User: The target is a polysaccharide biosynthesis domain-containing protein.

Target sequence: MAQIGNITADQLMAGTSVLSRPAEEFENDPSLEAMWAIKAMEHAEVYFNILCSVDPKLLKLTPHDEQIYKTFKDTFPSMKVNKVDEDELKSPEGKIKWRFFCEQFKDIVEDYSFGTLLRADCTGDYSEQNSILTTRIQFYAIELTRNREGFNDGVREKYKSNRTVKK

Starting nanobody, numbered sequentially like the target: EVQLVESGGGVVQPGRSLRLSCAASGFTLSDHVMSWVRQAPGKGLEWIGDIYTKGTTMYNPSLKSLVTISRDDSTNTLYLQMNSLRAEDTAIYYCAKEHDDLIGFYDLWGKGTLVTVSS

Co-folded model of the target and the binder:
């Protein structure tokens, strides 16, 4: 799983304190990937319910939202966030740019490296076709921009019937 | 069966150079982003650099002039060349395979090789 200091299996899978345990205790356990995928799906469900319930412009995602937003706009001034192209995140060229962005937050944002689902198209829900696995800091950068710049404004009205039917 | 094994560590004098090796088995190195990471005594993990599937390298800016990462696809071996070693370079050095989807997330680690820089 992603490295933030003394990373452990619990940190990689559960979304708890990431820096508290030595990496060598749990680094090569295949079940870790399955556990963090479950946590990413749980996070996505909670986050989408919040988007369906409140005005996105009122959401704070971290204590460091201003730094994340500013750094993202400085690093990716032309990136379109309404529909994210997976190649911009995961191609060799995309990974290089995002690596420098992500490393700026490794000692600042506690959960920066957690596996996280991002909706590719901000007008949709977390269907399998509309979900991209990213790091939590990439999710924060893109979703803060979506929330602040109006891209998530329509989700609450579009999915208001979903708020009463969970699962 | 899937593993990474580092070698080449040891005691070295300040100012000298050292090359570490990482032999991979059970998978092809060039299919993945591979990384070197180190941990000095009493400190957290420090990222050294990556080598990408097409051979492009990227380094921690603070180490950029001191290290070179390379890969030999015919032997499935990753290398870390370190120059002008200083006492602060004393650490356990790990090679790691980055997860294909998660930047900075390493889903396979070697057991590490210790480098001690000491006069």
């Amino acid at each position: 799983m992603a490295q933030i200091g003394n990373i452990t299996a619990d940190q990689l899978m559960a979304g708890t304190s990431v820096l508290s345990r030595p990496a060598e205790e749990f680094e090569n356990d295949p079940s870790l990937e399955a556990m963090w995928a479950i946590k990413a799906m749980e996070h996505a469900e909670v986050y989408f319910n919040i988007l369906c319930s409140v005005d996105p412009k009122l959401l704070k995602l971290t204590p460091h939202d201003e730094q994340i937003y500013k750094t993202f706009k400085d690093t990716f001034p032309s990136m379109k966030v309404n529909k994210v192209d997976e190649d911009e995140l995961k191609s060799p060229e995309g990974k290089i740019k995002w690596r420098f962005f992500c490393e700026q937050f490794k000692d600042i944002v506690e959960d920066y490296s957690f596996g996280t689902l991002l909706r590719a198209d901000c007008t949709g829900d977390y269907s399998e076709q509309n979900s991209i696995l990213t790091t939590r800091i990439q999710f924060y950068a893109i979703e803060l921009t979506r929330n602040r710049e109006g891209f998530n404004d329509g989700v609450r009205e579009k999915y208001k019937s979903n708020r009463t039917v969970k699962k | 069966e899937v593993q990474l094994v580092e070698s080449g560590g040891g005691v070295v004098q300040p100012g000298r150079s050292l090359r570490l090796s990482c032999a991979a088995s059970g998978f092809t190195l060039s299919d993945h982003v591979m990384s070197w990471v180190r941990q000095a005594p009493g400190k957290g993990l420090e990222w050294i650099g990556d080598i990408y599937t097409k051979g492009t390298t990227m380094y921690n800016p603070s180490l950029k002039s001191l290290v070179t990462i390379s890969r030999d696809d015919s032997t499935n071996t990753l290398y870390l060349q370190m120059n002008s070693l200083r006492a602060e370079d004393t650490a356990i050095y790990y090679c790691a395979k980055e997860h294909d989807d998660l930047i900075g997330f390493y889903d396979l680690w070697g057991k590490g090789t210790l480098v001690t820089v000491s006069s």

Model: Every structure and binding effect discussed here is computed, not measured.

User: The starting binder is our baseline, and it has no reliable pose to read contacts from. Is its Leu102Asn+Phe105Met variant, in CDR3, going to bind the target worse?

Model: Yes, it is predicted to bind worse. Its placement is also uncertain, so contacts cannot explain why. The baseline changes only when a variant beats it.

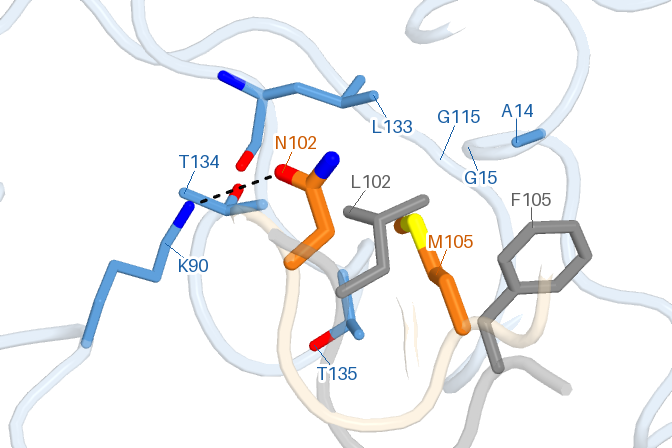
Leu102Asn+Phe105Met near target Gly115, Leu133 and Thr135, with old side chains gray, new ones orange and target residues blue. These views use one predicted model apiece and draw its polar contacts as dashes; the text goes by what most predictions agree on, which may be fewer bonds.

User: Met58 in CDR2 likewise has no dependable contacts. Does the Met58Leu variant still hold onto the target as well?

Model: Yes, and the prediction is even better, making this the baseline. A credible pose appears, with Leu58 against target Arg99 and Phe100. A shorter hydrophobic side chain may fit that surface more easily.

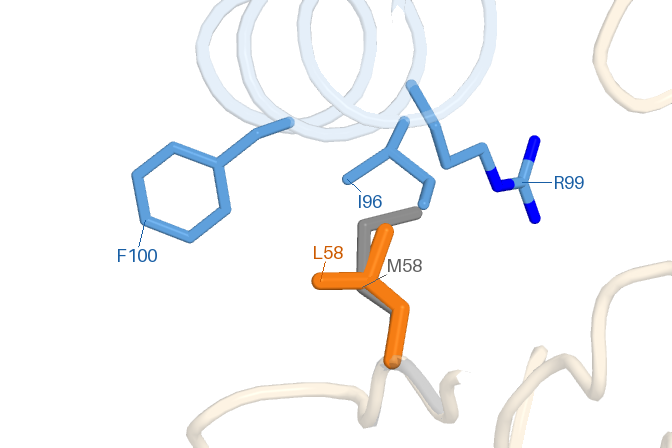
Met58Leu near target Ile96, Arg99 and Phe100, with the old binder laid onto the new pose.

User: Lys54 in CDR2 forms a salt bridge with target Glu93. Does Lys54Asn strengthen or weaken the complex?

Model: It is predicted to strengthen it, and joins the baseline. Asn54 gives up the bridge and rests on target Pro92. The contacts do not readily explain the gain.

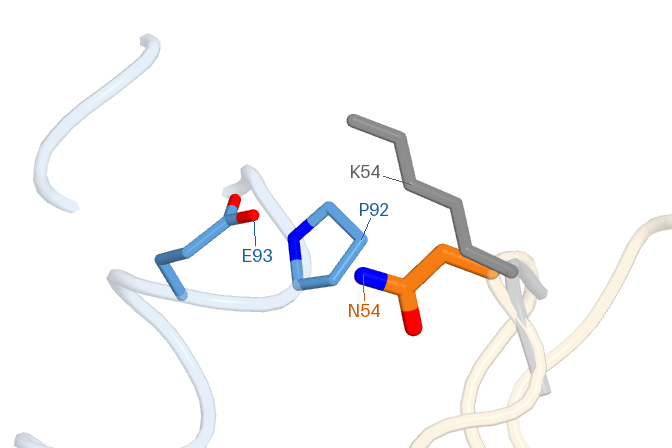
Lys54Asn near target Pro92 and Glu93, with the old binder laid onto the new pose.

User: Binder Asn54 meets target Pro92, while His99 in CDR3 grazes target Glu33, Lys95 and Leu133. Does Asn54Met+His99Tyr weaken or strengthen the association?

Model: It greatly weakens the predicted association. Met54 keeps the proline contact, and Tyr99 lies against target Glu33 and Trp36. Despite added framework contacts, binder Asp101 loses its salt bridge to target Lys90 and its packing with target Leu133. That may be the cost, though neither substitution can be blamed alone.

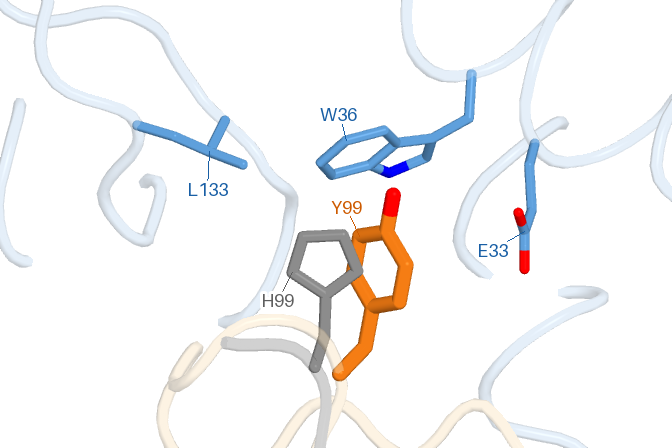
His99Tyr near target Glu33, Trp36 and Leu133.

User: Tyr52 in CDR2 lies against target Pro92, Lys95 and Ile96, and Phe105 in CDR3 against target Trp36. Would Tyr52Phe+Phe105Pro disrupt binding?

Model: No, predicted binding looks undisturbed, and the baseline stays. Phe52 retains target Lys95 and Ile96, while Pro105 only skims target Leu19 and Ser113. Binder Ile103 gains a backbone hydrogen bond to target Thr135 as binder Tyr106 loses its bond to target Arg99, so changes may offset each other.

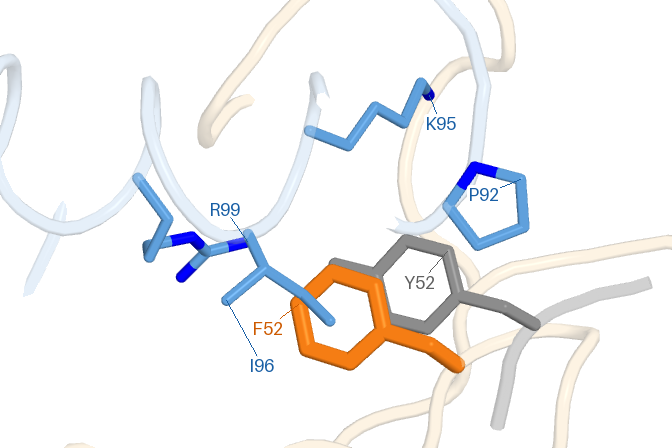
Tyr52Phe near target Pro92, Lys95 and Ile96.

User: In CDR3, His99 brushes target Glu33, Lys95 and Leu133, and Gly104 just reaches target Arg99. Would His99Met+Gly104Asp bind more weakly than the baseline, or more strongly?

Model: Probably neither; the predictions are roughly equal. Met99 meets target Glu33, and Asp104 forms a salt bridge with target Arg99 and a hydrogen bond with target Tyr112. However, the pose shifts, and binder Glu98 and Tyr106 lose their bonds to that arginine, which seems merely to trade partners.

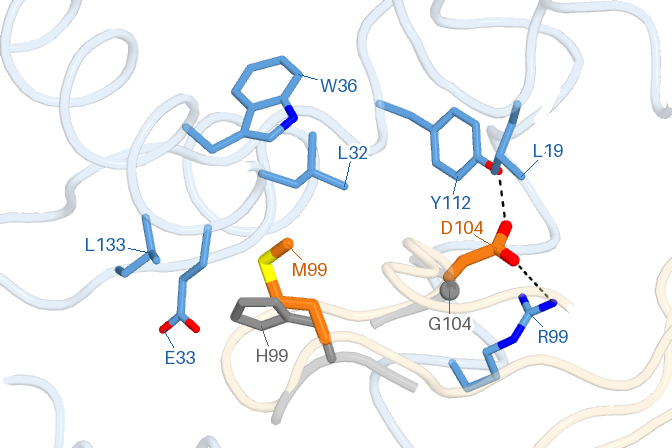
His99Met+Gly104Asp near target Glu33, Arg99 and Tyr112.

User: Binder Tyr52 covers target Pro92, Lys95 and Ile96, and binder Leu102 nestles among target Trp36, Gly115, Leu133, Thr134 and Thr135. Is Tyr52Trp+Leu102Tyr going to bind worse?

Model: Yes, far worse in the prediction, with no reliable pose. Both side chains grow, so crowding at either site is plausible.

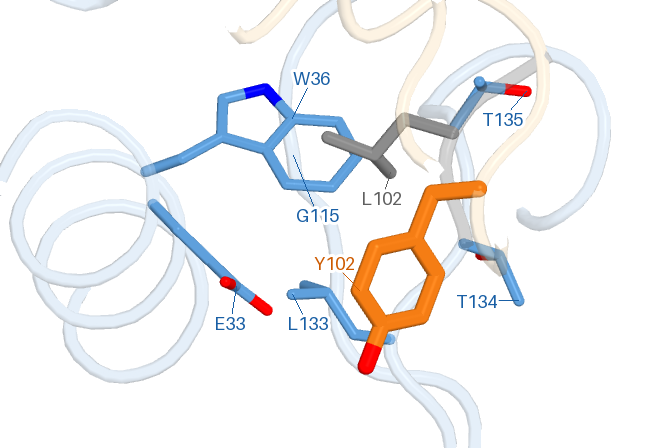
Leu102Tyr near target Trp36, Gly115 and Leu133.

User: Tyr106 in CDR3 hydrogen-bonds to target Arg99. Does the Tyr106Glu variant still hold on as well?

Model: Yes, it is expected to hold about as well, so the baseline stands. Glu106 makes no consistent target contact, suggesting that the hydrogen bond is dispensable.

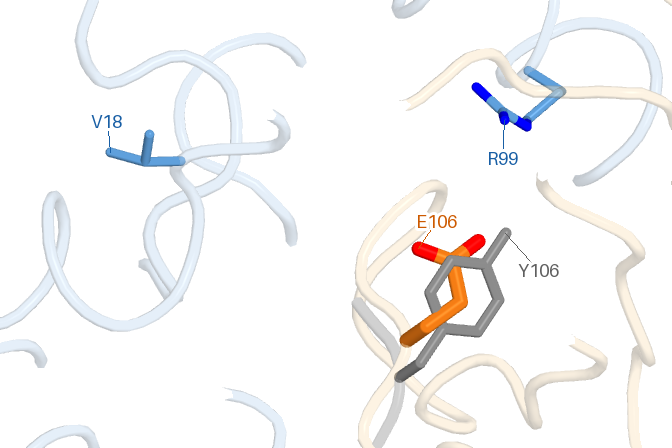
Tyr106Glu near target Val18 and Arg99.

User: Val33 in CDR1 lightly touches target Lys95. Does Val33Trp strengthen or weaken the complex?

Model: It sharply weakens the modelled complex, and the binder can no longer be placed with confidence. There is probably too little room for an indole ring.

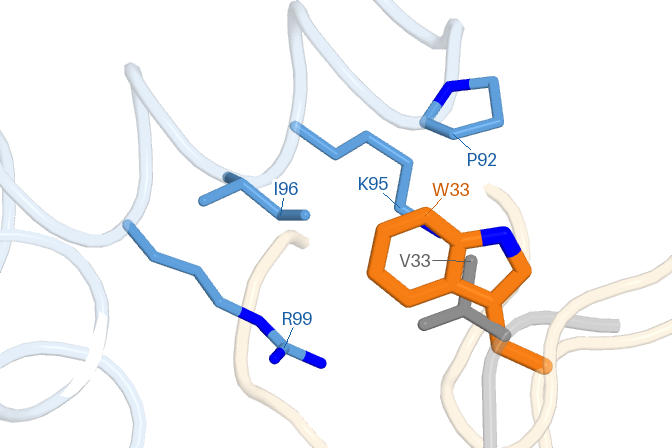
Val33Trp near target Pro92, Lys95 and Arg99.

User: In CDR2, Tyr52 contacts target Pro92, Lys95 and Ile96, and Leu58 contacts target Ile96, Arg99 and Phe100. Does Tyr52Asn+Leu58Trp weaken or strengthen the association?

Model: It is predicted to weaken it severely, leaving no trustworthy pose. Losing the ring at 52, adding bulk at 58, or both could spoil the fit along this target helix.

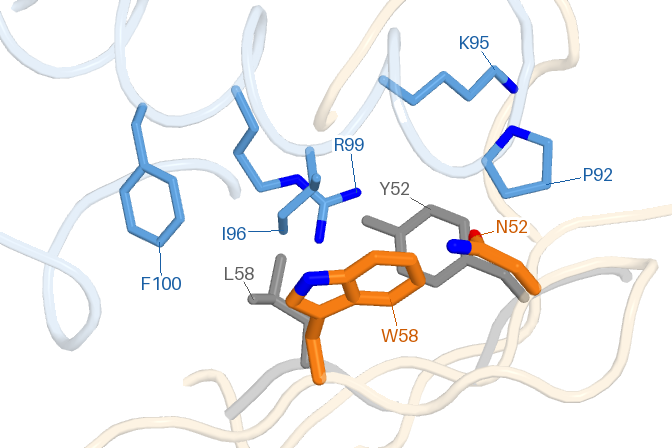
Tyr52Asn+Leu58Trp near target Pro92, Ile96 and Phe100.

User: Back to binder Val33, at the edge of target Lys95. Would Val33Leu disrupt binding?

Model: No, computed binding is about the same, and the baseline keeps valine. Leu33 grazes target Lys95 and Arg99. The pose shifts, with binder Leu45 gaining target Phe26 and binder Leu58 losing target Phe100. The interface apparently adjusts to modest growth here, though not to tryptophan.

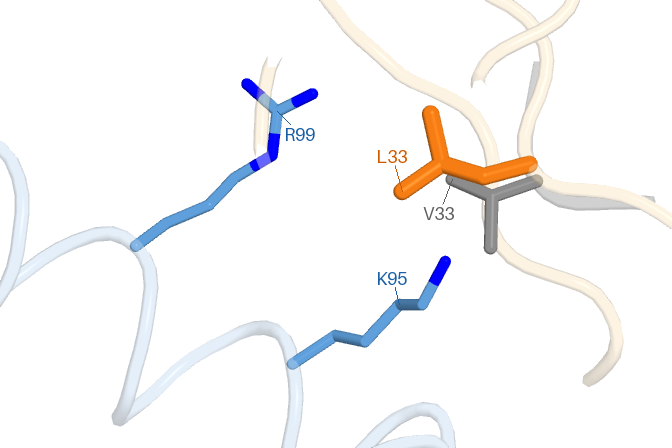
Val33Leu near target Lys95 and Arg99.

User: Binder Tyr52 sits on the target helix around Lys95, and binder Leu102 beside target Trp36 and Leu133. Would Tyr52Arg+Leu102Phe bind more weakly or more strongly?

Model: Much more weakly, by prediction, and without a dependable pose. A flexible, charged arginine may replace the flat ring poorly, or phenylalanine may overfill its site; the pair cannot tell us which.

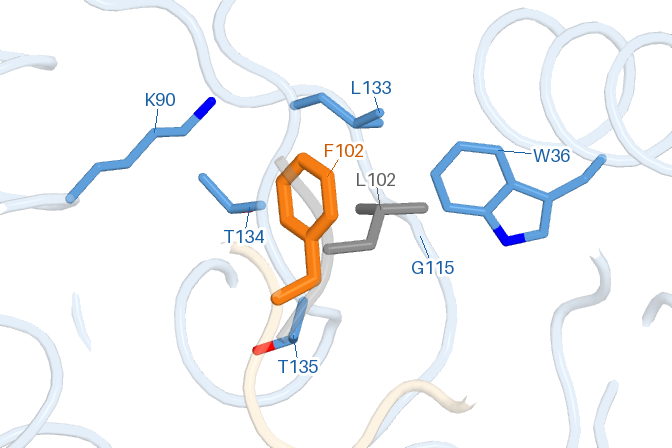
Leu102Phe near target Trp36, Leu133 and Thr135.

User: Asp101 in CDR3 forms a salt bridge with target Lys90 and leans on target Leu133. Is the Asp101Lys variant going to bind worse?

Model: Yes, predicted binding is far worse. Lys101 only brushes target Lys90, Lys95 and Leu133, and binder Leu58 loses target Phe100. Reversing the charge removes the bridge and probably introduces repulsion from the two target lysines.

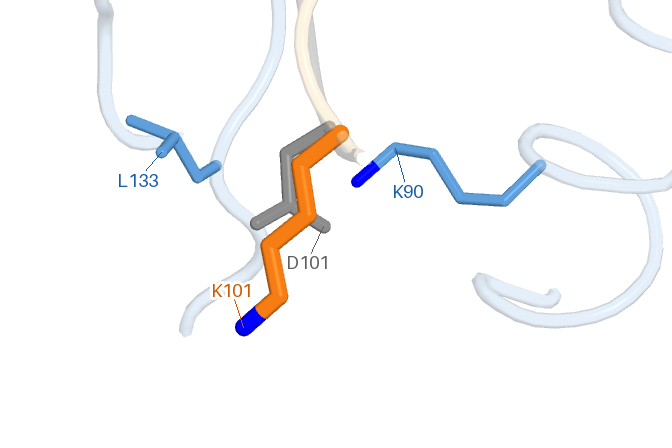
Asp101Lys near target Lys90 and Leu133.

User: Thr56 in CDR2 rests on target Ile96, and binder Leu102 contacts target Trp36, Gly115 and Leu133 through Thr135. Does Thr56Ser+Leu102Val still hold on as well?

Model: Yes, it is predicted to hold even better, and both substitutions enter the baseline. Ser56 scarcely reaches target Ile96, while Val102 keeps target Gly115, Leu133 and Thr135. Binder Ile103 gains packing with target Cys102 and a backbone hydrogen bond to target Thr135, although CDR2 loses some contacts. Smaller side chains may let CDR3 settle against the target strand, but neither substitution is tested alone.

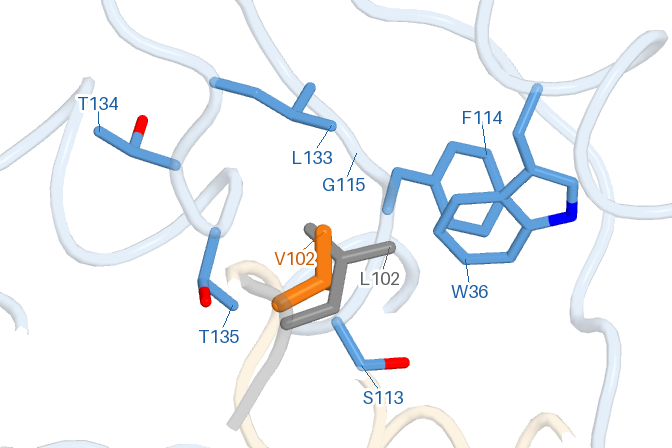
Leu102Val near target Gly115, Leu133 and Thr135.

User: Binder Leu58 now contacts target Arg99, and binder Phe105 target Trp36. Does Leu58Ala+Phe105Glu strengthen or weaken the complex?

Model: It strengthens the modelled complex and becomes the baseline. Ala58 meets target Phe100, while Glu105 skims target Val18 and Ser113. Binder Pro61 also reaches target Phe100, and binder Tyr52 regains target Pro92. Alanine may allow a closer fit to the helix, though the credit belongs to the pair.

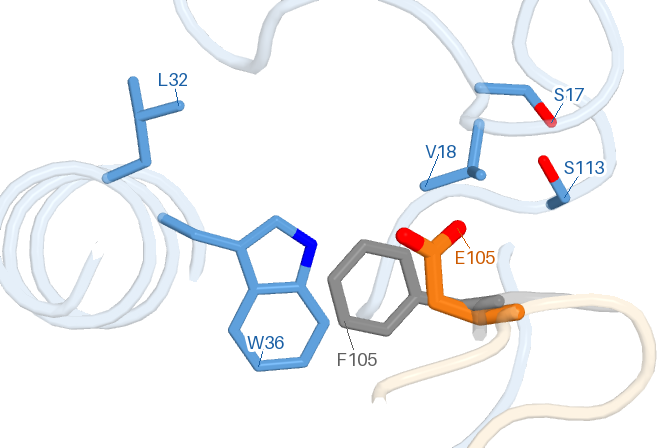
Phe105Glu near target Val18, Trp36 and Ser113.

User: Binder Tyr52 touches target Pro92, Lys95 and Ile96. Ile103 in CDR3 lies against target Trp98, Arg99 and Cys102, with its backbone bonded to target Thr135. Does Tyr52Glu+Ile103Tyr weaken or strengthen the association?

Model: It greatly weakens the predicted association, and no reliable pose remains. Glutamate may suit the largely nonpolar patch poorly, or tyrosine may be too large for position 103.

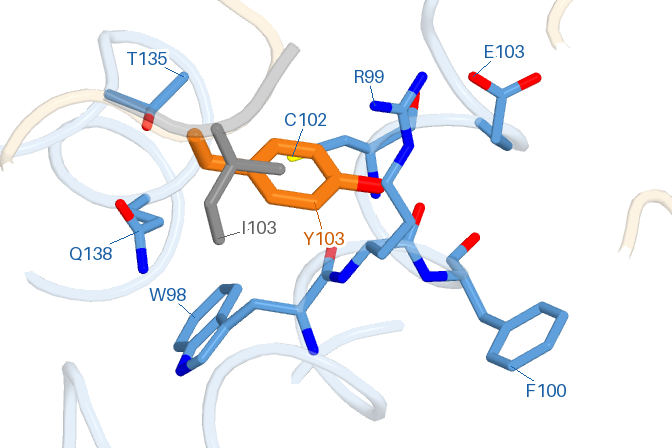
Ile103Tyr near target Trp98, Arg99 and Cys102, with the variant laid onto the earlier pose.

User: Which design ranks best overall?

Model: The one carrying Lys54Asn+Thr56Ser+Met58Ala+Leu102Val+Phe105Glu. It has a confidently modelled interface and is predicted to bind far better than the start.

Its sequence: EVQLVESGGGVVQPGRSLRLSCAASGFTLSDHVMSWVRQAPGKGLEWIGDIYTNGSTAYNPSLKSLVTISRDDSTNTLYLQMNSLRAEDTAIYYCAKEHDDVIGEYDLWGKGTLVTVSS

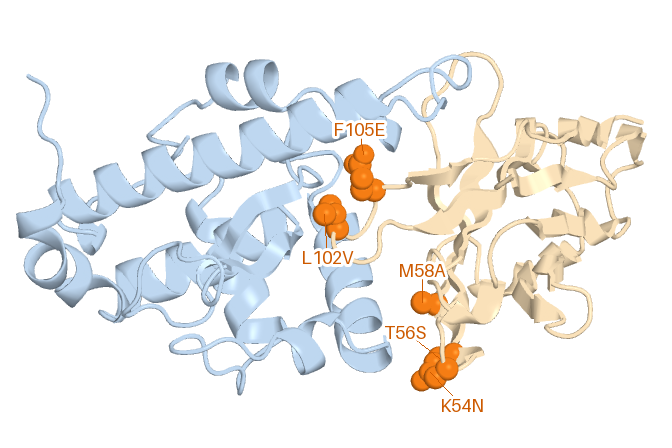
The final complex, with the target pale blue, the binder pale orange and side chains that differ from the start as orange spheres.

User: What does this target want from a binder?

Model: In CDR3, the predictions favor an acidic Asp101 facing target Lys90, a compact hydrophobic Val102 among target Trp36, Gly115, Leu133 and Thr135, and an aliphatic Ile103 against target Trp98 and Cys102, bonded through its backbone to target Thr135. Binder Glu98 pairs with target Arg99.

In CDR2, they favor tyrosine or possibly phenylalanine at 52, with small residues at 54, 56 and 58, along the target helix from Pro92 to Phe100. Framework Leu45, Trp47 and Trp109 add hydrophobic packing, while binder positions 105 and 106 appear tolerant.

They disfavor lysine at binder position 101 and tryptophan at 33. Aromatic residues at 58, 99, 102 or 103, asparagine at 102, and tryptophan or nonaromatic polar residues at 52 also look risky, though that evidence comes only from paired substitutions.